Side-chain swaps in a minibinder against bacterial lactoylglutathione lyase

Target, bacterial lactoylglutathione lyase: MRYLHTMVRVKDLDASLAFYTTLFGLEEIRRHENEKGRFTLVFLAARDDLDRARSEKAPCLELTYNWDTEDYSGGRNFGHLAYEVDDIYAICQKLMENGITINRPPRDGNMAFVRSPDGISIEILQKGSPLPAAEPWASMGNTGVW

Starting binder: SADAAERKRLLRRLYGYVRKYGMNGVDYKELSLSQLRGLLKYAENNLPKMPAQQLRAIARMKAARRAAGTESEDEKEAEAEAQ

Modelled complex:
């Protein structure tokens, strides 16, 4: 058995690609359009996974864009995606400065939560030991739910 | 060309957000037209909704970069474009 991907639906593909690729730092490795089914699939991989994702098609995040407008809800069952990063303060600063709410800031230099444009919860974890406490993160309060 | 004209219009609009909110850590000159359109659409939908605590943190970071002379090339260009 081999894990391939998790799929999430996106209401607006262009806005989600800006979030997941330009801001969050995933890379698009594959795309499929189905005119009969009226949807687009986009497969994204984290930088450190790119060689495997391209050669073995895993691990990936799959975005499903349905061309006909739909409303999506997560319910209570789905938890979150998780990514390990080299510098949690650097990615949180970039996301925050580009309009992403930091739902749970990295007050401990180790863990943060954000949400995608479609409300998908994303955990961000510091690779290795927690970073030393630093402002503005150490004093930043939680916003919303994650 | 038509692509160059569209690119200039998209960057002008994005630099409005850069001046107001900072929007640092993105190299706008390296983005495709498709990426610029997506980023602008994202910014229009999300930047006005930013929490006040976060806006204050961004303003402090921007002021610190200006005082230290470490503003990004896009921050500098956004200010120059306003003149």
């Amino acid at each position: 058995m081999r894990y391939l991907h998790t799929m999430v639906r996106v209401k607006d593909l262009d806005a989600s690609l800006a979030f997941y690729t330009t801001l969050f730092g995933l890379e698009e490795i594959r795309r499929h359009e189905n005119e009969k089914g009226r949807f687009t699939l986009v497969f994204l991989a984290a930088r450190d996974d790119l060689d495997r994702a391209r050669s073995e098609k895993a691990p990936c995040l799959e975005l499903t864009y349905n061309w006909d407008t739909e409303d999506y809800s997560g319910g209570r069952n789905f938890g979150h995606l998780a990514y390990e990063v080299d510098d949690i303060y650097a990615i949180c600063q970039k996301l925050m400065e580009n309009g992403i709410t930091i739902n749970r800031p990295p007050r401990d230099g180790n863990m943060a939560f954000v949400r995608s444009p479609d409300g998908i919860s994303i955990e961000i974890l510091q690779k290795g030991s927690p970073l030393p406490a630093a402002e503005p993160w150490a004093s930043m309060g939680n916003t919303g739910v994650w | 060309s038509a692509d160059a004209a569209e690119r200039k219009r998209l960057l002008r609009r994005l630099y409005g957000y850069v001046r107001k909110y900072g929007m640092n850590g993105v190299d706008y000159k390296e983005l495709s037209l498709s990426q610029l359109r997506g980023l602008l659409k994202y910014a229009e939908n999300n930047l006005p909704k930013m929490p006040a605590q976060q806006l204050r943190a961004i303003a402090r970071m921007k002021a610190a970069r200006r005082a230290a002379g470490t503003e990004s090339e896009d921050e500098k260009e956004a200010e120059a474009e306003a003149q």

Structures and outcomes alike were computed rather than measured, each effect coming from a comparison of predicted interfaces.

The first mutant, p.Ile58Trp in the binder's third helix, scored below the starting design. Ile58 had rested against the target's Met96 and Glu97, whereas tryptophan kept only Glu97. Binder Gln54 also gained some packing but lost its hydrogen bond to the backbone of target Ile100, suggesting that the large ring disturbed its neighbours. The start remained the running best.

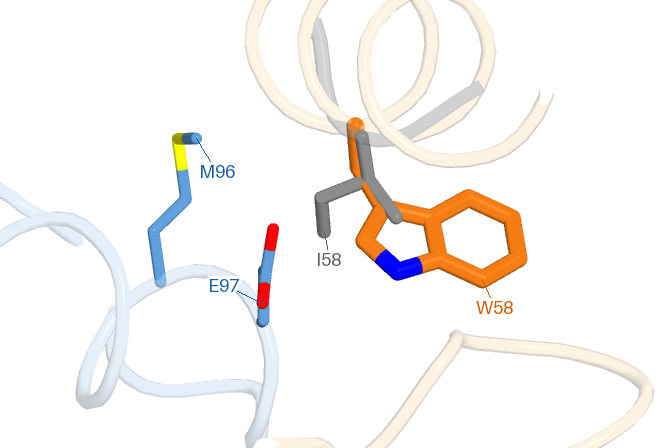
The p.Ile58Trp swap beside target Met96 and Glu97, with the old side chain gray, the new one orange and target residues blue. These views use one predicted model apiece and draw its polar contacts as dashes; the description keeps to bonds found in a majority of the models.

Combining p.Gly38Asp, p.Lys41Asp and p.Pro51Met was predicted to be very harmful. The binder could no longer be placed reliably on the target. In its second helix, Lys41 had formed a salt bridge with target Asp12, so aspartate there may have turned attraction into repulsion, although the other swaps could share the blame.

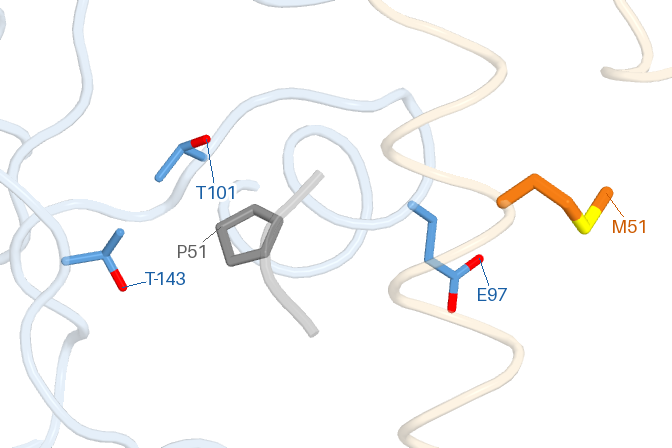
The p.Pro51Met swap, laid onto the earlier design's pose, with target Glu97, Thr101 and Thr143.

A mutant carrying p.Pro51Val, p.Gln54Tyr and p.Ala57Ile ranked far lower than the running best. It gave no trustworthy pose. Binder Gln54 had hydrogen-bonded to the target backbone at Met96, Ile100 and Ile102, while the small Ala57 sat against target Met96 and Pro136. Larger side chains plausibly did not fit there, but neither swap was tested alone.

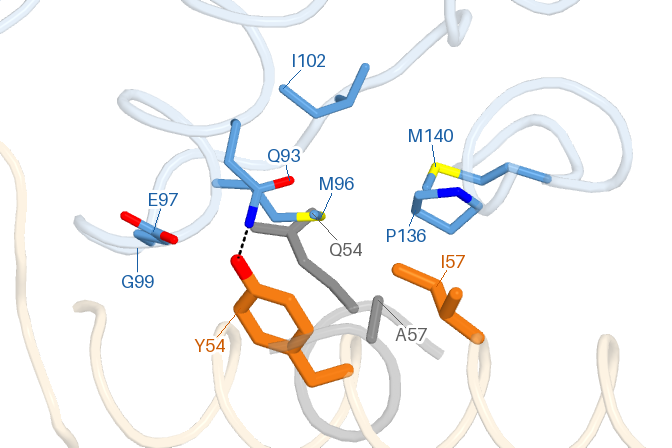
The p.Gln54Tyr and p.Ala57Ile swaps near target Met96, Ile102 and Pro136.

Together, p.Val26His, p.Gln53Trp and p.Gln54Ile made a much poorer predicted binder. Its position on the target was uncertain, leaving only the old contacts as evidence. Binder Val26 had touched target Thr22, and both glutamines had donated or accepted hydrogen bonds at the target backbone. An isoleucine side chain can do neither, which may account for part of the loss.

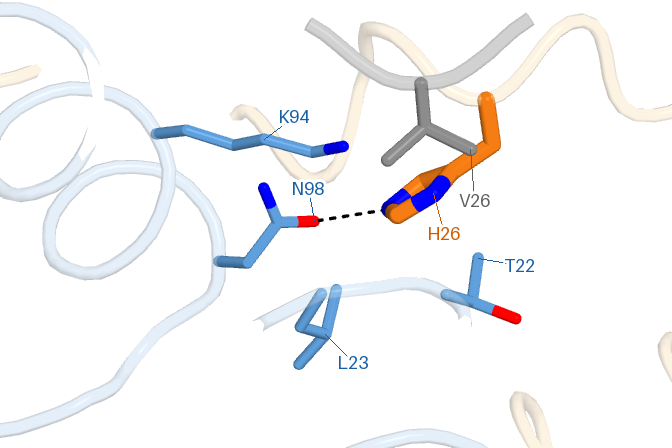
The p.Val26His swap with target Thr22, Leu23, Lys94 and Asn98.

On its own, p.Pro51Arg scored far below the running best. Pro51, in the loop before the binder's third helix, had lain against target Thr101 and Thr143; with arginine, no dependable complex emerged. Proline is compact and restricts the backbone, so a long, flexible, charged replacement may have spoiled both the fit and the loop's shape.

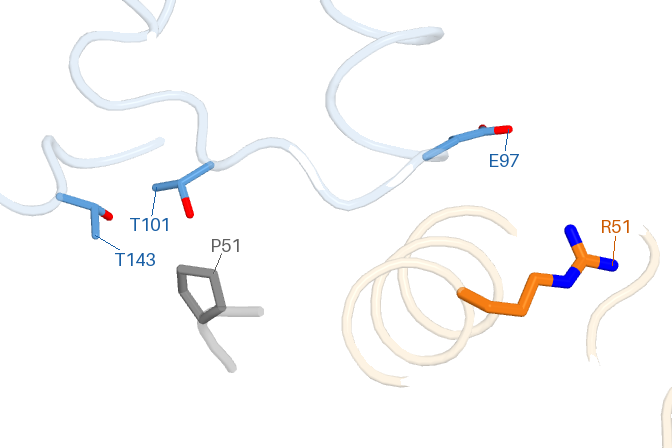
The p.Pro51Arg swap, superimposed on the earlier design's pose, with target Glu97, Thr101 and Thr143.

The mutant with p.Gly25Glu, p.Pro51Thr and p.Gln53Glu ranked lower. Binder Glu25 only grazed target Lys94, as glycine had. Thr51 gave up the proline's contacts, and Glu53 lost both the packing against target Met140 and the hydrogen bond to the backbone of target Gly141. This stretch of the binder seemed to have loosened, though no single swap could be held responsible.

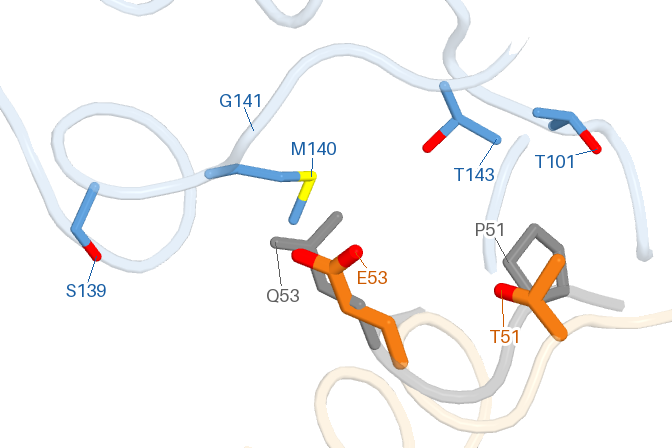
The p.Gln53Glu and p.Pro51Thr swaps near target Thr101, Met140, Gly141 and Thr143.

The swap p.Ile58Tyr was predicted to be harmful. Tyrosine met target Met96 and Glu97 just as isoleucine had, so the contacts did not explain the drop. Taken with the tryptophan result, it suggested that this binder position accommodated aromatic rings poorly.

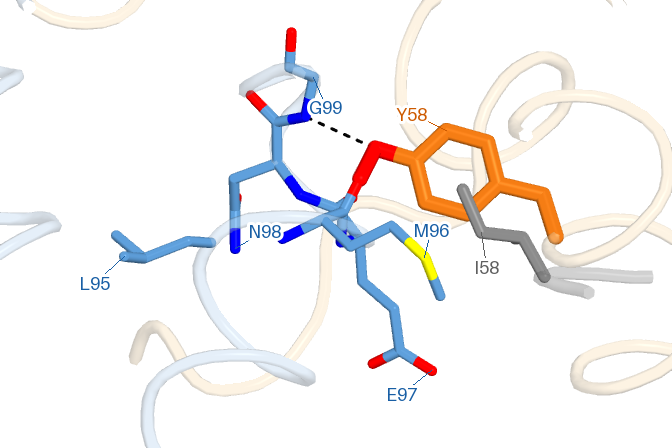
The p.Ile58Tyr swap beside the target stretch from Leu95 to Gly99.

In the binder's second helix, p.Leu39Val scored far above the start and became the running best. Leucine had packed against target Ala18 and Leu23, while the shorter valine met Thr22. Elsewhere, binder Tyr28 gained a hydrogen bond to target Asn98, binder Asn24 gained a backbone hydrogen bond with target Glu97, and binder Tyr42 exchanged target Leu23 for Gly99. Some hydrogen bonding at binder Met23 and Gln54 was lost. The scattered changes suggested that a smaller hydrophobic side chain let the binder settle differently as a whole.

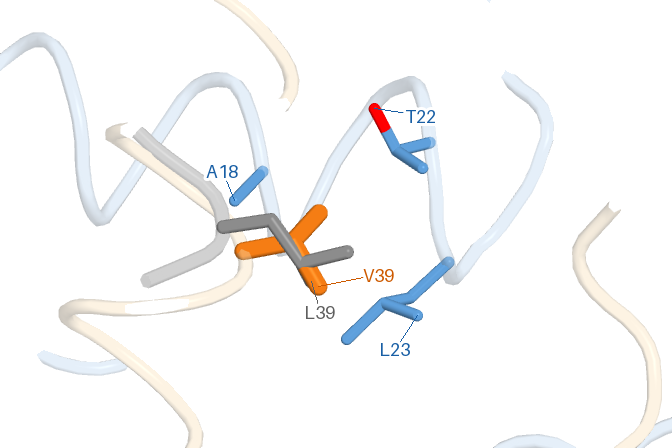
The p.Leu39Val swap with target Ala18, Thr22 and Leu23.

Added to the Val39 design, p.Met23Ile, p.Asn24Asp and p.Lys41Arg were predicted to be harmless, ranking about level, and were not kept. Arg41 preserved the salt bridge to target Asp12, as expected of another positive side chain. Ile23 leaned on target Glu97 instead of Asn98. Asp24 retained a backbone hydrogen bond with target Asn98 but brought negative charge near Glu97, so small gains and losses may have cancelled.

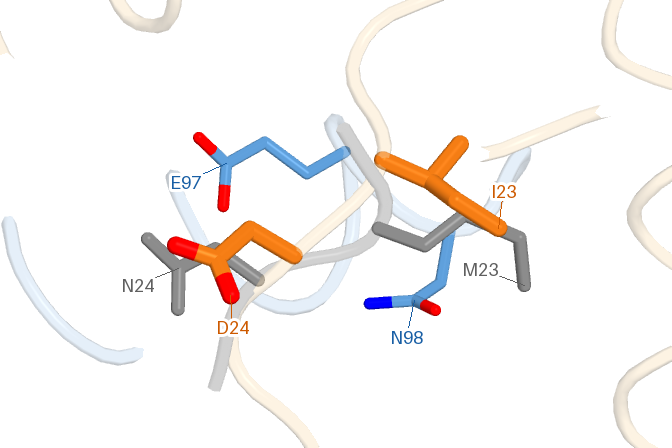
The p.Asn24Asp and p.Met23Ile swaps beside target Glu97 and Asn98.

The loop swap p.Gly25Leu gave a poorer predicted binder than the running best. Leucine packed against target Lys94, which glycine had scarcely reached. However, binder Asn24 lost its bond with target Glu97, and binder Val26 and Leu47 came away from target Thr22 and Asn98, respectively. The loop may have needed glycine's small size or backbone freedom more than an extra contact.

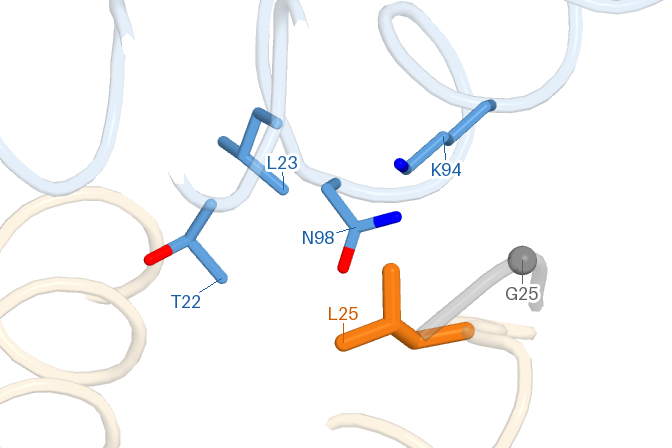
The p.Gly25Leu swap with target Thr22, Leu23, Lys94 and Asn98.

With p.Val26Tyr, p.Gln35Lys and p.Arg65Asn, the design ranked far lower. Tyr26 reached beyond target Thr22 to Leu23, Lys94 and Asn98, and Lys35 stayed at the margin of the interface. Asn65 lost the salt bridge that arginine had made from the third helix to target Glu97. That loss was a plausible cause, although this mutant could not separate the effects.

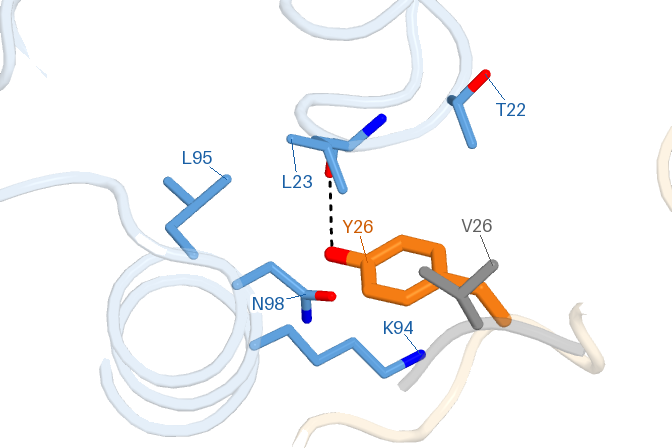
The p.Val26Tyr swap among target Thr22, Leu23, Lys94 and Asn98.

Alone, p.Arg65His was predicted to be very harmful. Histidine, shorter than arginine and mostly uncharged at neutral pH, merely brushed target Gln93 and made no salt bridge with Glu97. Binder Tyr42 and Asn46 also lost contact with target Gly99. This single swap supported the inference that a long, positive side chain at binder position 65 helped anchor the interface.

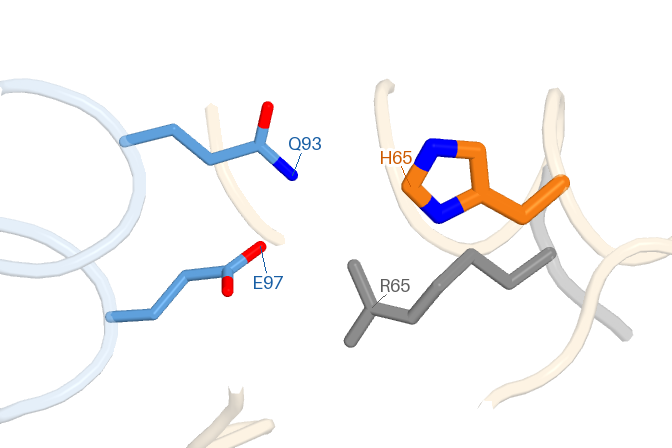
The p.Arg65His swap with target Gln93 and Glu97.

Early in the third helix, p.Gln53Met scored about the same as the running best and was not carried forward. Glutamine had hydrogen-bonded to the backbone of target Ser139 and Gly141 while touching Met140. Methionine gave up those bonds but lay against Met140 and Gly141, apparently an even exchange.

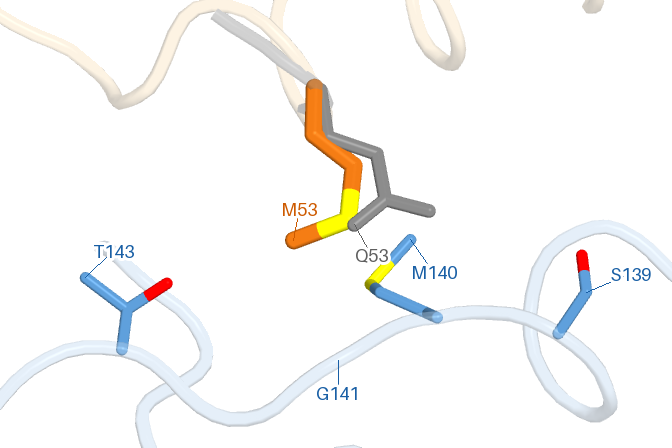
The p.Gln53Met swap near target Ser139, Met140, Gly141 and Thr143.

At the same position, p.Gln53Phe was predicted to be harmless but brought no gain, leaving the running best unchanged. The ring rested on target Ser139 and Met140. Both tolerated replacements kept the Met140 contact that the earlier glutamate had lost, so packing there probably mattered more than the hydrogen bonds.

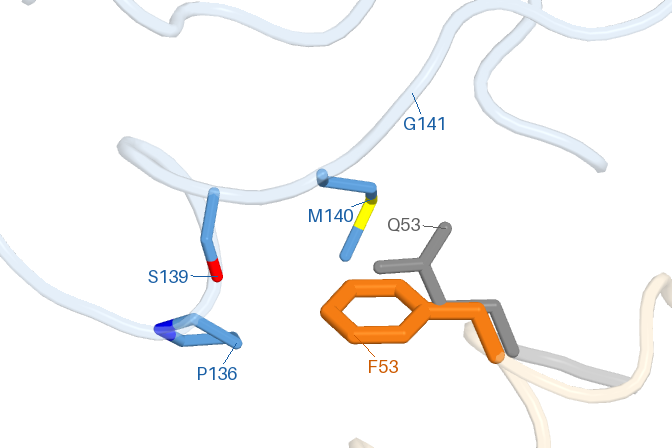
The p.Gln53Phe swap near target Pro136, Ser139, Met140 and Gly141.

The loop swaps p.Gly25Leu, p.Tyr28Glu and p.Met50Leu together scored far below the running best. Glu28 lost the tyrosine's hydrogen bond to target Asn98, and Leu50 kept target Gly99 but traded Met96 for Thr101. Binder Asn24 and Val26 lost the same contacts as with Leu25 alone. Since that swap had been less damaging by itself, one or both of the others probably added to the cost.

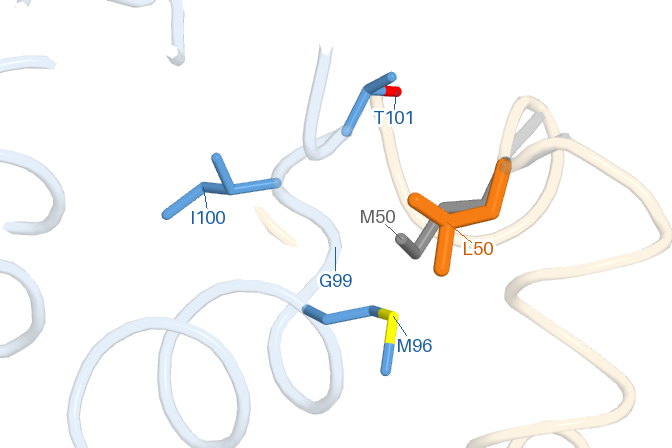
The p.Met50Leu swap with target Met96, Gly99, Ile100 and Thr101.

The combination of p.Arg13Glu, p.Tyr21Ala and p.Tyr42Ile was predicted to be helpful, and all three swaps joined Val39 in the running best. In the first helix, neither Glu13 nor Ala21 made lasting contact with the target. In the second, Ile42 kept target Phe19 and Ile100, left Gly99 and Pro117, and picked up Ala18. Binder Lys41 gained a salt bridge to target Asp14 and binder Met50 reached target Ile100, although binder Asn24 and Leu47 lost some contact. A compact hydrophobic residue at position 42 may have suited this nonpolar patch, but no mutant isolated its contribution.

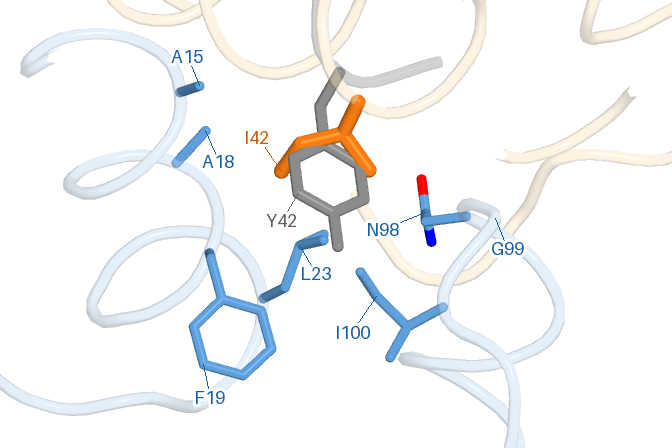
The p.Tyr42Ile swap among target Ala18, Phe19, Leu23 and Ile100.

On this new background, p.Ile58Ala ranked about level and was not retained. Alanine hardly reached target Met96 and Glu97, but binder Ala57 now met target Met96 and binder Ile42 met target Leu23, perhaps in compensation. Position 58 thus appeared more tolerant of losing bulk than of gaining it.

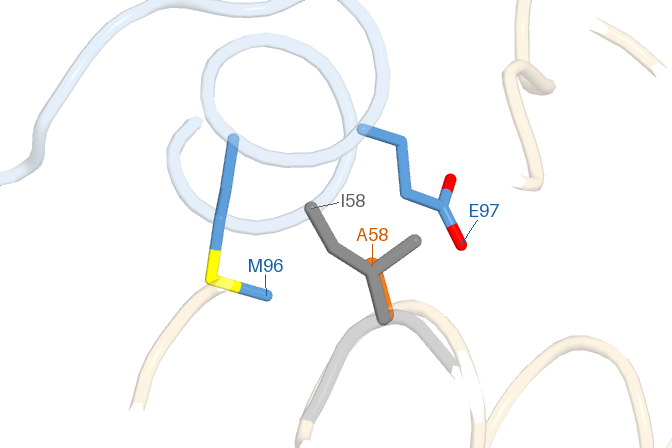
The p.Ile58Ala swap beside target Met96 and Glu97.

The swap p.Val39Leu, which restored the starting residue, scored below the running best. Leucine touched target Ala18 and Leu23 as well as Thr22, while binder Asn46 lost its contact with target Gly99. Valine had now ranked higher in two backgrounds, consistent with the longer leucine propping the helix in a less favorable position despite its wider contacts.

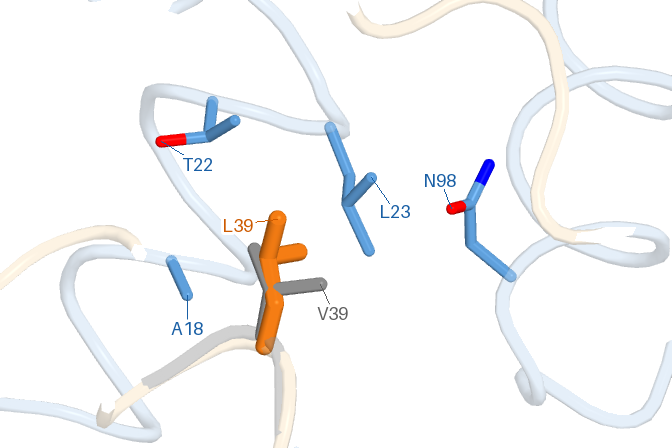
The p.Val39Leu swap with target Ala18, Thr22, Leu23 and Asn98.

The best design overall carried p.Arg13Glu, p.Tyr21Ala, p.Leu39Val and p.Tyr42Ile. It ranked far higher than the start, and its interface was predicted with confidence.

Final binder: SADAAERKRLLRELYGYVRKAGMNGVDYKELSLSQLRGVLKIAENNLPKMPAQQLRAIARMKAARRAAGTESEDEKEAEAEAQ

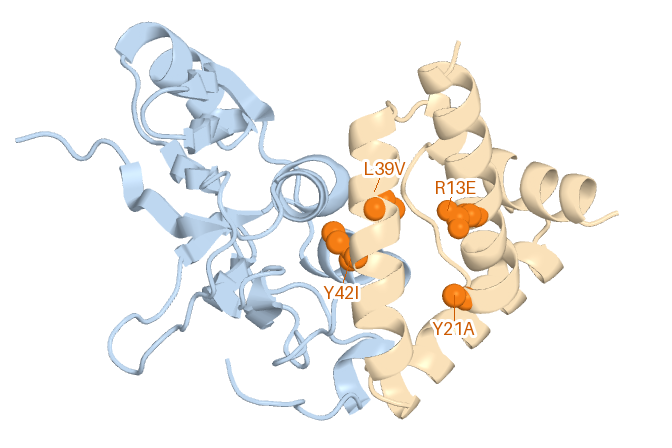
The whole final complex, with the target pale blue, the binder pale orange and the side chains that differ from the start as orange spheres.

Against this target, the predictions favored modest hydrophobic side chains facing its Ala18, Phe19, Thr22 and Ile100. Valine at binder position 39 had the clearest support, while isoleucine at 42 was supported only as part of a combination. They also favored positive charges opposite the target's acidic residues: arginine at binder position 65 for Glu97 and, less directly shown, lysine or arginine at 41 for Asp12.

The higher-ranking designs kept the binder's Gly25 and Pro51 in their loops, Tyr28 bonded to target Asn98, and Gln54 bonded to the target backbone, though the latter two were changed only alongside other residues. Binder Met50 and Met61 covered target Met96, but their individual importance went untested. There was more freedom at binder position 53, where glutamine, methionine and phenylalanine all packed against target Met140, and at 58, where isoleucine or alanine served. The predictions argued against aromatic rings at binder position 58, leucine at 25 or 39, arginine at 51, and replacements at 65 that gave up the salt bridge.